# Edits to a nanobody against an Emiliania huxleyi peptidylprolyl isomerase

Target, a peptidylprolyl isomerase from Emiliania huxleyi (possibly a single domain of it): TAPGFKYKFLREGGGEKPQPFQKVFVHYTGYLTDGTRFDTSYKPSYKADLKGAEEPFGFRLNKGKVISGWEGIVSGMTVGQRVVVYIPPEYAYGEQGAGSKIPPNSPLVFYMELVKL

Starting binder, a 116-residue nanobody (VHH): QVQLQESGGGLVQAGGSLRLSCAASGNTLSIYAMGWYRQAPGKEREFVAGISDRGTNYADSVKGRFTISRDNAKNTVYLQMNSLKPEDTAVYYCAARRYPRLYNYWGQGTQVTVSS

Co-folded model of the target and the binder:
Amino acid sequence: TAPGFKYKFLREGGGEKPQPFQKVFVHYTGYLTDGTRFDTSYKPSYKADLKGAEEPFGFRLNKGKVISGWEGIVSGMTVGQRVVVYIPPEYAYGEQGAGSKIPPNSPLVFYMELVKL
Amino acid sequence: QVQLQESGGGLVQAGGSLRLSCAASGNTLSIYAMGWYRQAPGKEREFVAGISDRGTNYADSVKGRFTISRDNAKNTVYLQMNSLKPEDTAVYYCAARRYPRLYNYWGQGTQVTVSS
């Protein structure tokens, strides 16, 4: 298996490919390689102060706003596409990890859907 | 996607106390760490205190005097500042990190002024 990214298309998109520096909106669920889910954008909020519906995560491409593995994958997607991607730790949170849910040196698996531009 | 609003700053005499609040709104369920930084005039922004599911940590200059805590039901983080000194005078900024970002979201800042 190659040491870089691995990915599998779950649904082909029929829409536009994002341009550099464009704001994009992504639904995702993130997992450790042992299957533990650490985050999802699909969670409905039950609190009065939060949005009650699923809301895609928006960010600008190529601005370093997200882990670099996301930059590479999302730049190659088209609107409507759904993928599962394995991201090595050097393209995720590296040796530091992130919070209690992502230990140091964790590869991550993401289900991702490019929802809109 | 995450907005941070600080409150609780003001003028206080040396030796006094203040409690800062930072309310997070927007997509807060993915937040895994929050904290406070401060910036005095002419100086770089510096870390003050942080809180996550792993616990709390503090800059050496405030350890023992400041306490960070959070109320998950309100998505709010607090900084209890006791035994304040003139050198604590700064703009205090709330910061938050959420997956899958690398960098902090920042609040607008709240001024704390400690007079002699």
């Amino acid at each position: 298996t190659a040491p870089g990214f691995k990915y599998k298309f779950l649904r082909e998109g029929g829409g536009e490919k994002p341009q550099p520096f464009q704001k994009v909106f992504v639904h995702y669920t993130g997992y450790l390689t042992d299957g533990t889910r650490f985050d999802t954008s699909y969670k409905p909020s039950y609190k009065a102060d939060l949005k009650g519906a699923e809301e895609p995560f928006g960010f600008r491409l190529n601005k370093g706003k997200v882990i670099s593995g996301w930059e590479g994958i999302v730049s190659g997607m088209t609107v409507g596409q759904r993928v599962v991607v394995y991201i090595p730790p050097e393209y995720a949170y590296g040796e530091q990890g992130a919070g209690s849910k992502i230990p140091p040196n964790s590869p991550l698996v993401f289900y991702m859907e490019l929802v809109k531009l | 996607q995450v907005q941070l609003q600080e409150s609780g700053g003001g003028l206080v005499q040396a030796g006094g106390s203040l409690r800062l609040s930072c309310a997070a709104s927007g997509n807060t369920l993915s937040i895994y760490a929050m904290g406070w930084y401060r910036q005095a005039p002419g100086k770089e922004r510096e870390f003050v205190a942080g809180i996550s599911d792993r616990g709390t940590n503090y800059a050496d200059s405030v350890k023992g005097r400041f306490t960070i805590s959070r109320d998950n039901a309100k998505n709010t983080v607090y900084l209890q500042m006791n035994s304040l000194k003139p050198e604590d005078t700064a703009v205090y900024y709330c910061a938050a990190r959420r997956y899958p970002r690398l960098y902090n979201y920042w609040g607008q800042g709240t001024q704390v002024t400690v007079s002699s």

Residues are numbered sequentially along each chain, with no antibody numbering scheme. The site on the target combines strand residues Y28, F38, D39 and F57, helix residue W70, and loops bearing L50, G64 to I67, Y93 and A98 to I102. Binder residues 98 to 103, in CDR3, lie across this largely aromatic and aliphatic surface, flanked by CDR1 and CDR2.

All structures and effects on binding described here are computational predictions, not experimental measurements. Each mutant is built on and compared with the baseline, the leading design at that point, which is initially the starting nanobody.

## L29V+S30L

Predicted affinity falls with L29V+S30L. In the baseline's CDR1, L29 rests against target L50 and S30 hydrogen-bonds to target D39. The mutant cannot be placed reliably, so its contacts are unknown. Valine has less reach than leucine, and leucine at 30 has no hydroxyl to offer the aspartate; either could contribute.

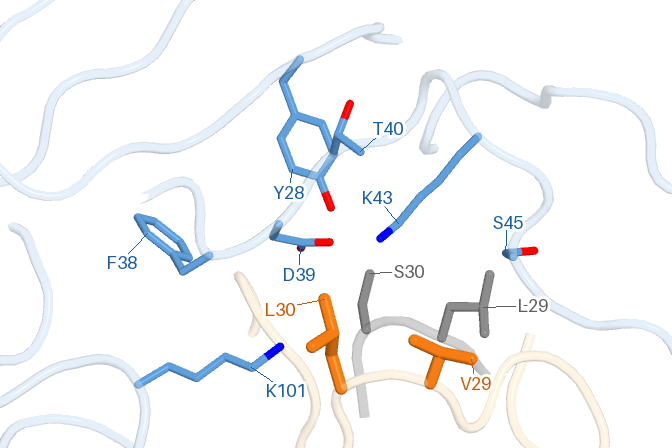
L29V+S30L is shown near target D39, T40 and K43, with old side chains in gray, new ones in orange and target residues in blue. In every panel, a dashed line is a polar contact in that particular model; the discussion ignores those that don't recur across predictions.

## R54L+P100F

The R54L+P100F mutant has lower predicted affinity. Binder R54, in CDR2, lies against target G99 and S100. Binder P100 nestles among target Y28, F57, V66 and W70, while its backbone hydrogen-bonds to target I67 and Y93. The mutant's binding mode is uncertain. Phenylalanine may be too bulky for the proline's pocket, although the two edits are not separated.

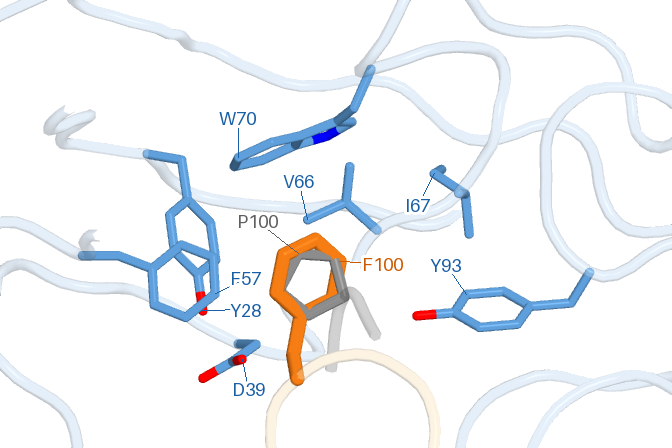
P100F is shown with target Y28, F57, V66 and W70.

## Y32V+Y99I

With Y32V+Y99I, predicted affinity drops. Binder Y32 covers target A98 and G99. Binder Y99 sits among target F38, D39, Y93, A98, K101 and I102 and hydrogen-bonds to the A98 backbone. No dependable complex emerges for the mutant. Both replacements are hydrophobic, but short branched side chains probably cannot stand in for broad rings, and isoleucine lacks the hydroxyl.

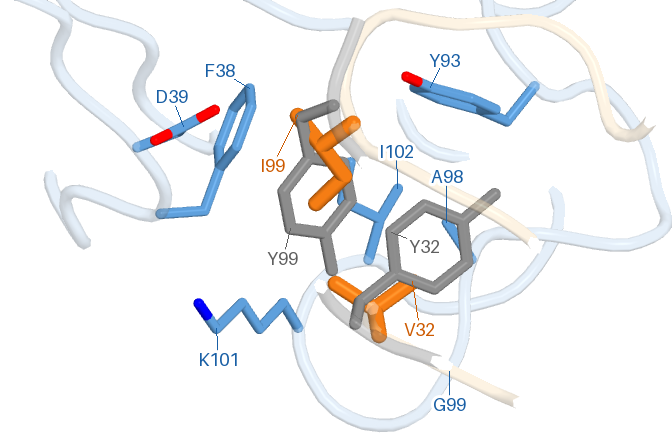
Y32V+Y99I is shown with target F38, Y93, A98 and G99.

## T28I

T28I leaves predicted affinity essentially unchanged. Neither threonine nor isoleucine at this CDR1 position makes a lasting contact with the target, so the added hydrophobic surface appears to have no partner. The edit is not retained.

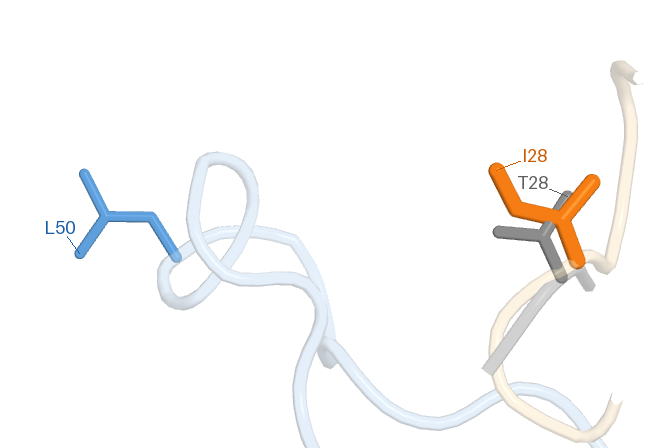
T28I is shown with target L50.

## D53E+Y99S

Predicted affinity declines for D53E+Y99S. In the baseline, CDR2 residue D53 hydrogen-bonds to target S100, and Y99 fills the space between target F38, Y93 and A98. The mutant's position on the target is unresolved. Glutamate keeps the charge but extends it, possibly spoiling the bond geometry, while serine would leave most of the tyrosine's space empty.

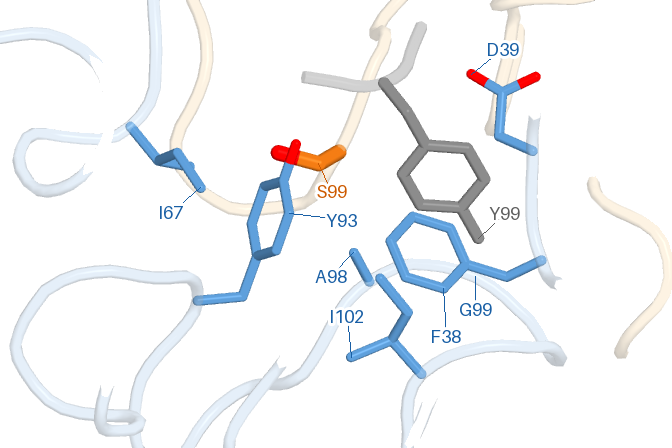
Y99S, overlaid on the baseline pose, is shown with target F38, Y93 and A98.

## S30Y+R98L

S30Y+R98L lowers predicted affinity. The edits replace two hydrogen-bonding residues: binder S30, paired with target D39, and binder R98, which bonds to target Y28 and leans on target F57. The mutant yields no trustworthy arrangement. Tyrosine would hold its hydroxyl much farther out than serine does, and leucine has no polar tip, so both bonds are plausibly lost.

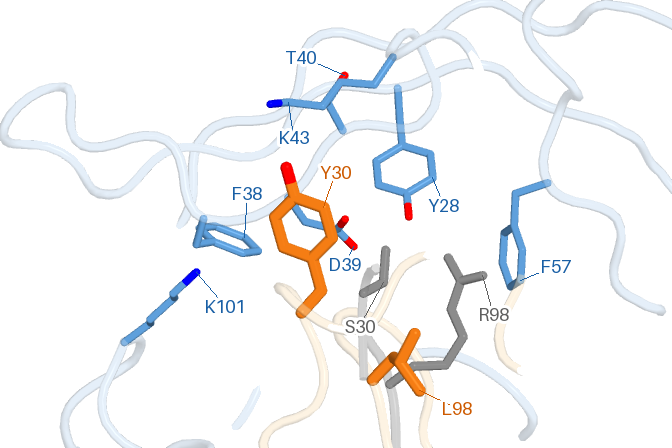
S30Y+R98L is shown with target Y28, D39 and F57.

## Y32L+P100D

For Y32L+P100D, predicted affinity falls below the baseline. Leucine replaces the ring over target A98 and G99, and aspartate replaces the proline beside target F57, V66 and W70. New contacts cannot be assigned with confidence. Burying a carboxylate in that hydrophobic pocket is likely to be costly, though the smaller residue at 32 may also matter.

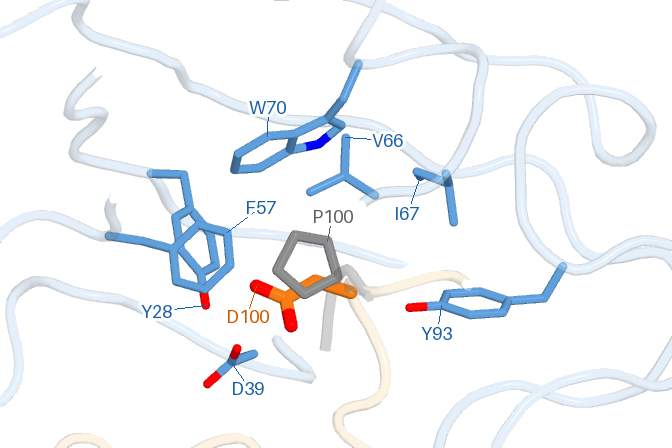
P100D, superimposed on the baseline pose, is shown with target F57, V66 and W70.

## R101V

Predicted affinity holds about level with R101V. Binder R101 touches target F57, lies near the like-charged target K65, and forms a backbone hydrogen bond to target Y93. Valine keeps the F57 contact and removes the charge, but the Y93 bond disappears, as does the contact of binder Y103 with target G64. Relief of repulsion may offset these losses. The baseline keeps arginine.

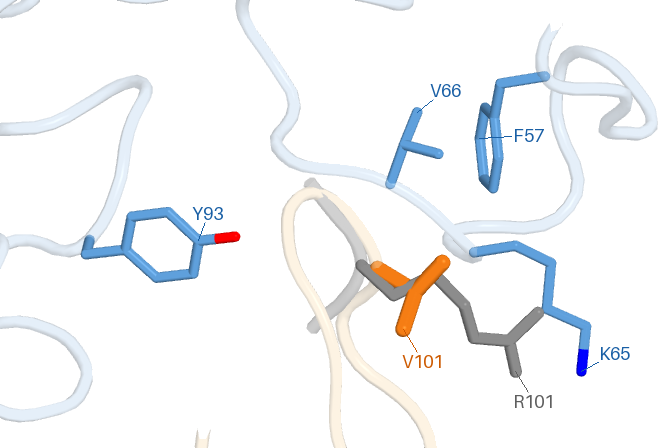
R101V is shown with target F57, K65 and Y93.

## R54P

R54P makes no appreciable difference to predicted affinity. Proline still touches target S100 but gives up the arginine's contact with target G99. This suggests that the long, charged side chain contributes little at this CDR2 position. The edit is not carried forward.

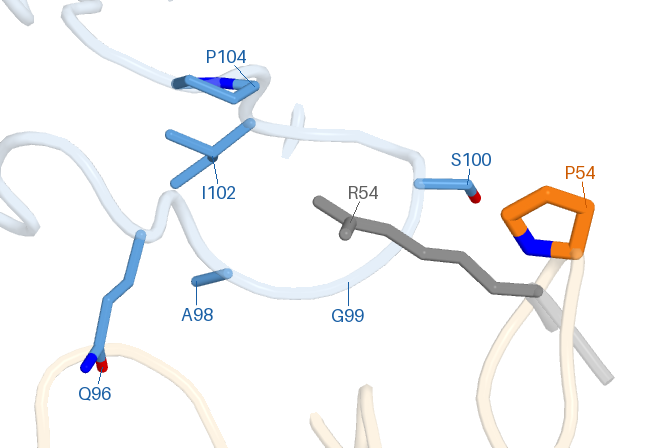
R54P is shown with target G99 and S100.

## R98K+Y103F

Predicted affinity is lower for R98K+Y103F. In the baseline, R98 engages target Y28 and F57, and Y103 lies against target G64. Both edits are conservative, yet the mutant has no well-defined placement. Lysine keeps the charge without the flat, hydrogen-bonding guanidinium group, which may be what suits these aromatic neighbours. Loss of the hydroxyl at 103 remains another possible cause.

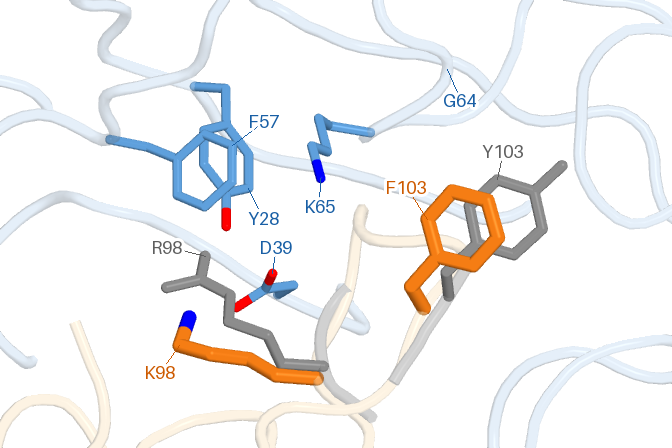
R98K+Y103F is shown with target Y28, F57 and G64.

## R101N

With R101N, predicted affinity stays roughly the same. Asparagine preserves the contact with target F57 and the backbone bond to target Y93, and it replaces the like-charge pairing with a hydrogen bond to the backbone of target K65. Elsewhere, binder N27 gains a hydrogen bond to target K43. These seemingly favorable contacts do not explain the neutral result, and the edit is not kept.

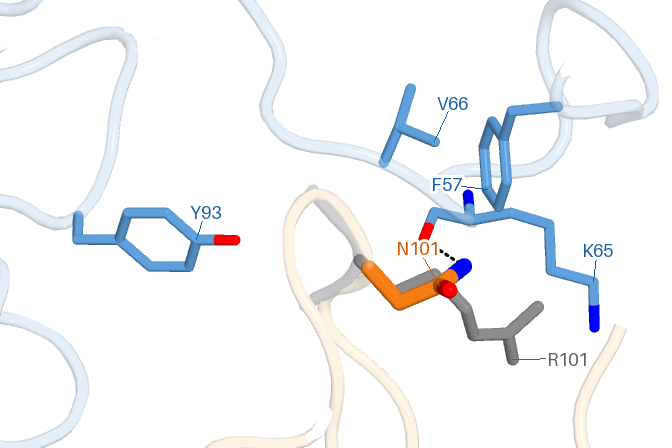
R101N is shown with target F57, K65 and Y93.

## Y99Q+L102W

Y99Q+L102W reduces predicted affinity. Binder Y99 and L102 both adjoin target Y93, and the leucine also meets target V66 and I67. How the mutant sits is unclear. Glutamine can hydrogen-bond but offers no aromatic face, and tryptophan may crowd the leucine's space; neither effect is isolated.

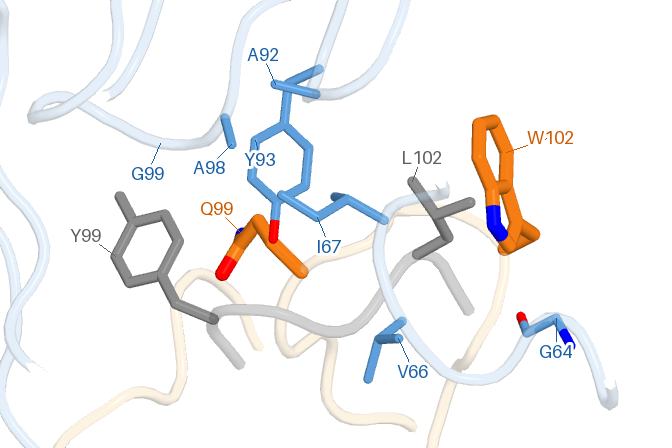
Y99Q+L102W, laid over the baseline pose, is shown with target V66, I67 and Y93.

## L29W+Y32W

Predicted affinity rises with L29W+Y32W. Position 29 exchanges leucine's contact with target L50 for a tryptophan lying along target D39, T40 and S41. W32 covers target A98 and G99, as the tyrosine did. Larger rings plausibly bury more surface on both sides, consistent with the declines in mutants carrying smaller residues here, but neither edit can be credited alone. This mutant becomes the baseline.

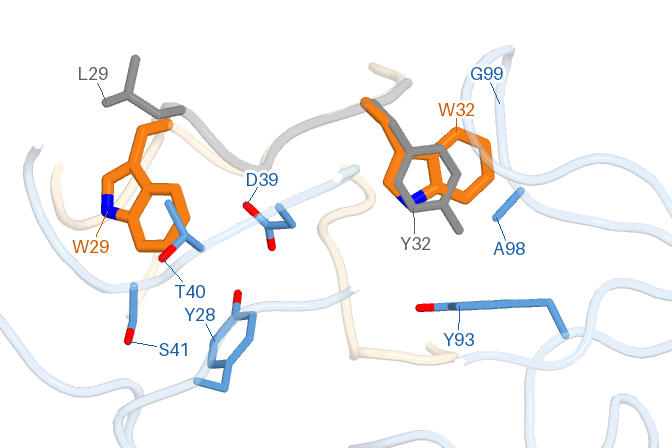
L29W+Y32W is shown with target D39, T40, S41, A98 and G99.

## Y99S+P100T

On the new baseline, Y99S+P100T causes predicted affinity to fall sharply. Binder Y99 still occupies the space by target F38 and Y93, and P100 lies against target F57, V66 and W70, with backbone bonds to target I67 and Y93. The mutant cannot be positioned with any certainty. Two small polar residues probably leave the hydrophobic centre underfilled, and losing proline may also loosen the loop.

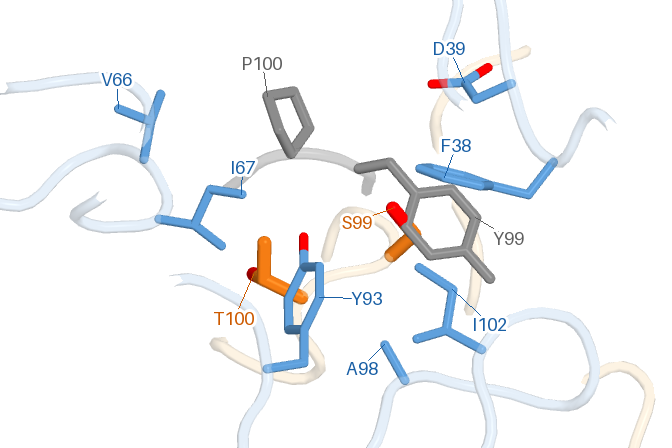
Y99S+P100T, placed on the baseline pose, is shown with target F38, V66, I67 and Y93.

## R101S+L102I

R101S+L102I raises predicted affinity by a large margin. Serine gives up the arginine's contact with target F57, keeps the backbone bond to target Y93 and adds a hydrogen bond to the target K65 backbone. Binder L102 touches target V66, I67 and Y93; isoleucine instead lies along target G64, K65, V66 and I67, preserving the backbone-to-backbone bond with K65.

The pair may fit this target loop more closely. Charge removal and the new bond are unlikely to be the whole explanation, since R101N provides both without a predicted gain on the starting design. Neither edit is tested alone, and both enter the baseline.

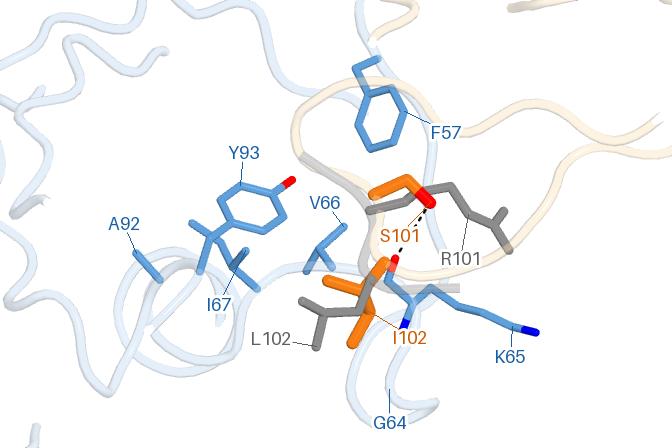
R101S+L102I is shown with target G64, K65, V66, I67 and Y93.

## Y103V

Y103V brings a rise in predicted affinity. In the current baseline, binder Y103 rests against target K65, and valine keeps that contact, so the contacts alone do not account for the gain. A compact, branched side chain may sit more easily at this edge of CDR3. The edit is retained.

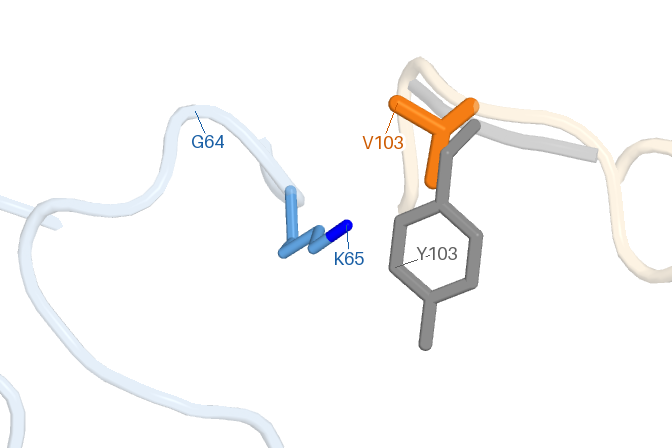
Y103V is shown with target G64 and K65.

## The resulting design

The best design overall carries L29W+Y32W+R101S+L102I+Y103V, and its predicted affinity is far above that of the starting nanobody.

Final sequence: QVQLQESGGGLVQAGGSLRLSCAASGNTWSIWAMGWYRQAPGKEREFVAGISDRGTNYADSVKGRFTISRDNAKNTVYLQMNSLKPEDTAVYYCAARRYPSIVNYWGQGTQVTVSS

Its interface is modelled with moderate confidence. In this complex, binder W29 hydrogen-bonds to the backbone of target T40 and touches target L50 and A53, while binder I102 also reaches target Y93.

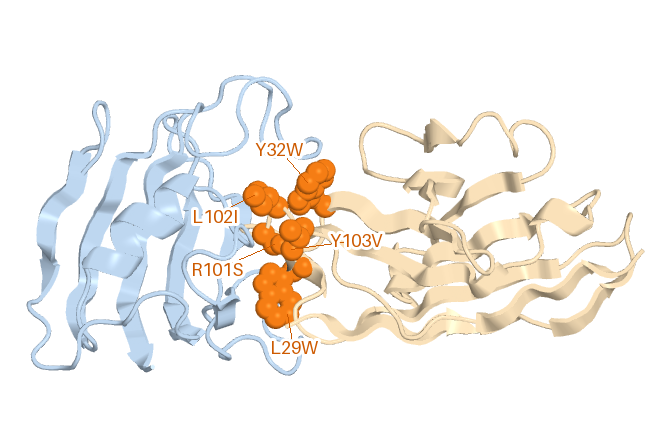
The whole final complex is shown with the target in pale blue, the binder in pale orange and side chains that differ from the start as orange spheres.

## What the predictions favor against this target

The predictions favor a CDR3 core of R98, Y99 and P100: arginine to engage target Y28 and F57, a hydrogen-bonding aromatic ring between target F38, Y93 and A98, and a compact proline against target W70. Every mutant altering this core has lower predicted affinity, although each carries two edits. The same caveat applies to keeping binder S30 and D53, the short polar partners of target D39 and S100.

Around the core, the predictions favor tryptophans at binder positions 29 and 32, serine with isoleucine at 101 and 102 along the target's G64 to I67 loop, and valine at 103. Binder positions 28 and 54 tolerate the single edits tried without benefit.

The changes to avoid, judging from the paired edits, are smaller residues at binder positions 29 and 32, bulky ones at 30 or 102, loss of arginine at 98 or the ring at 99, and large, charged or polar replacements for the proline at 100.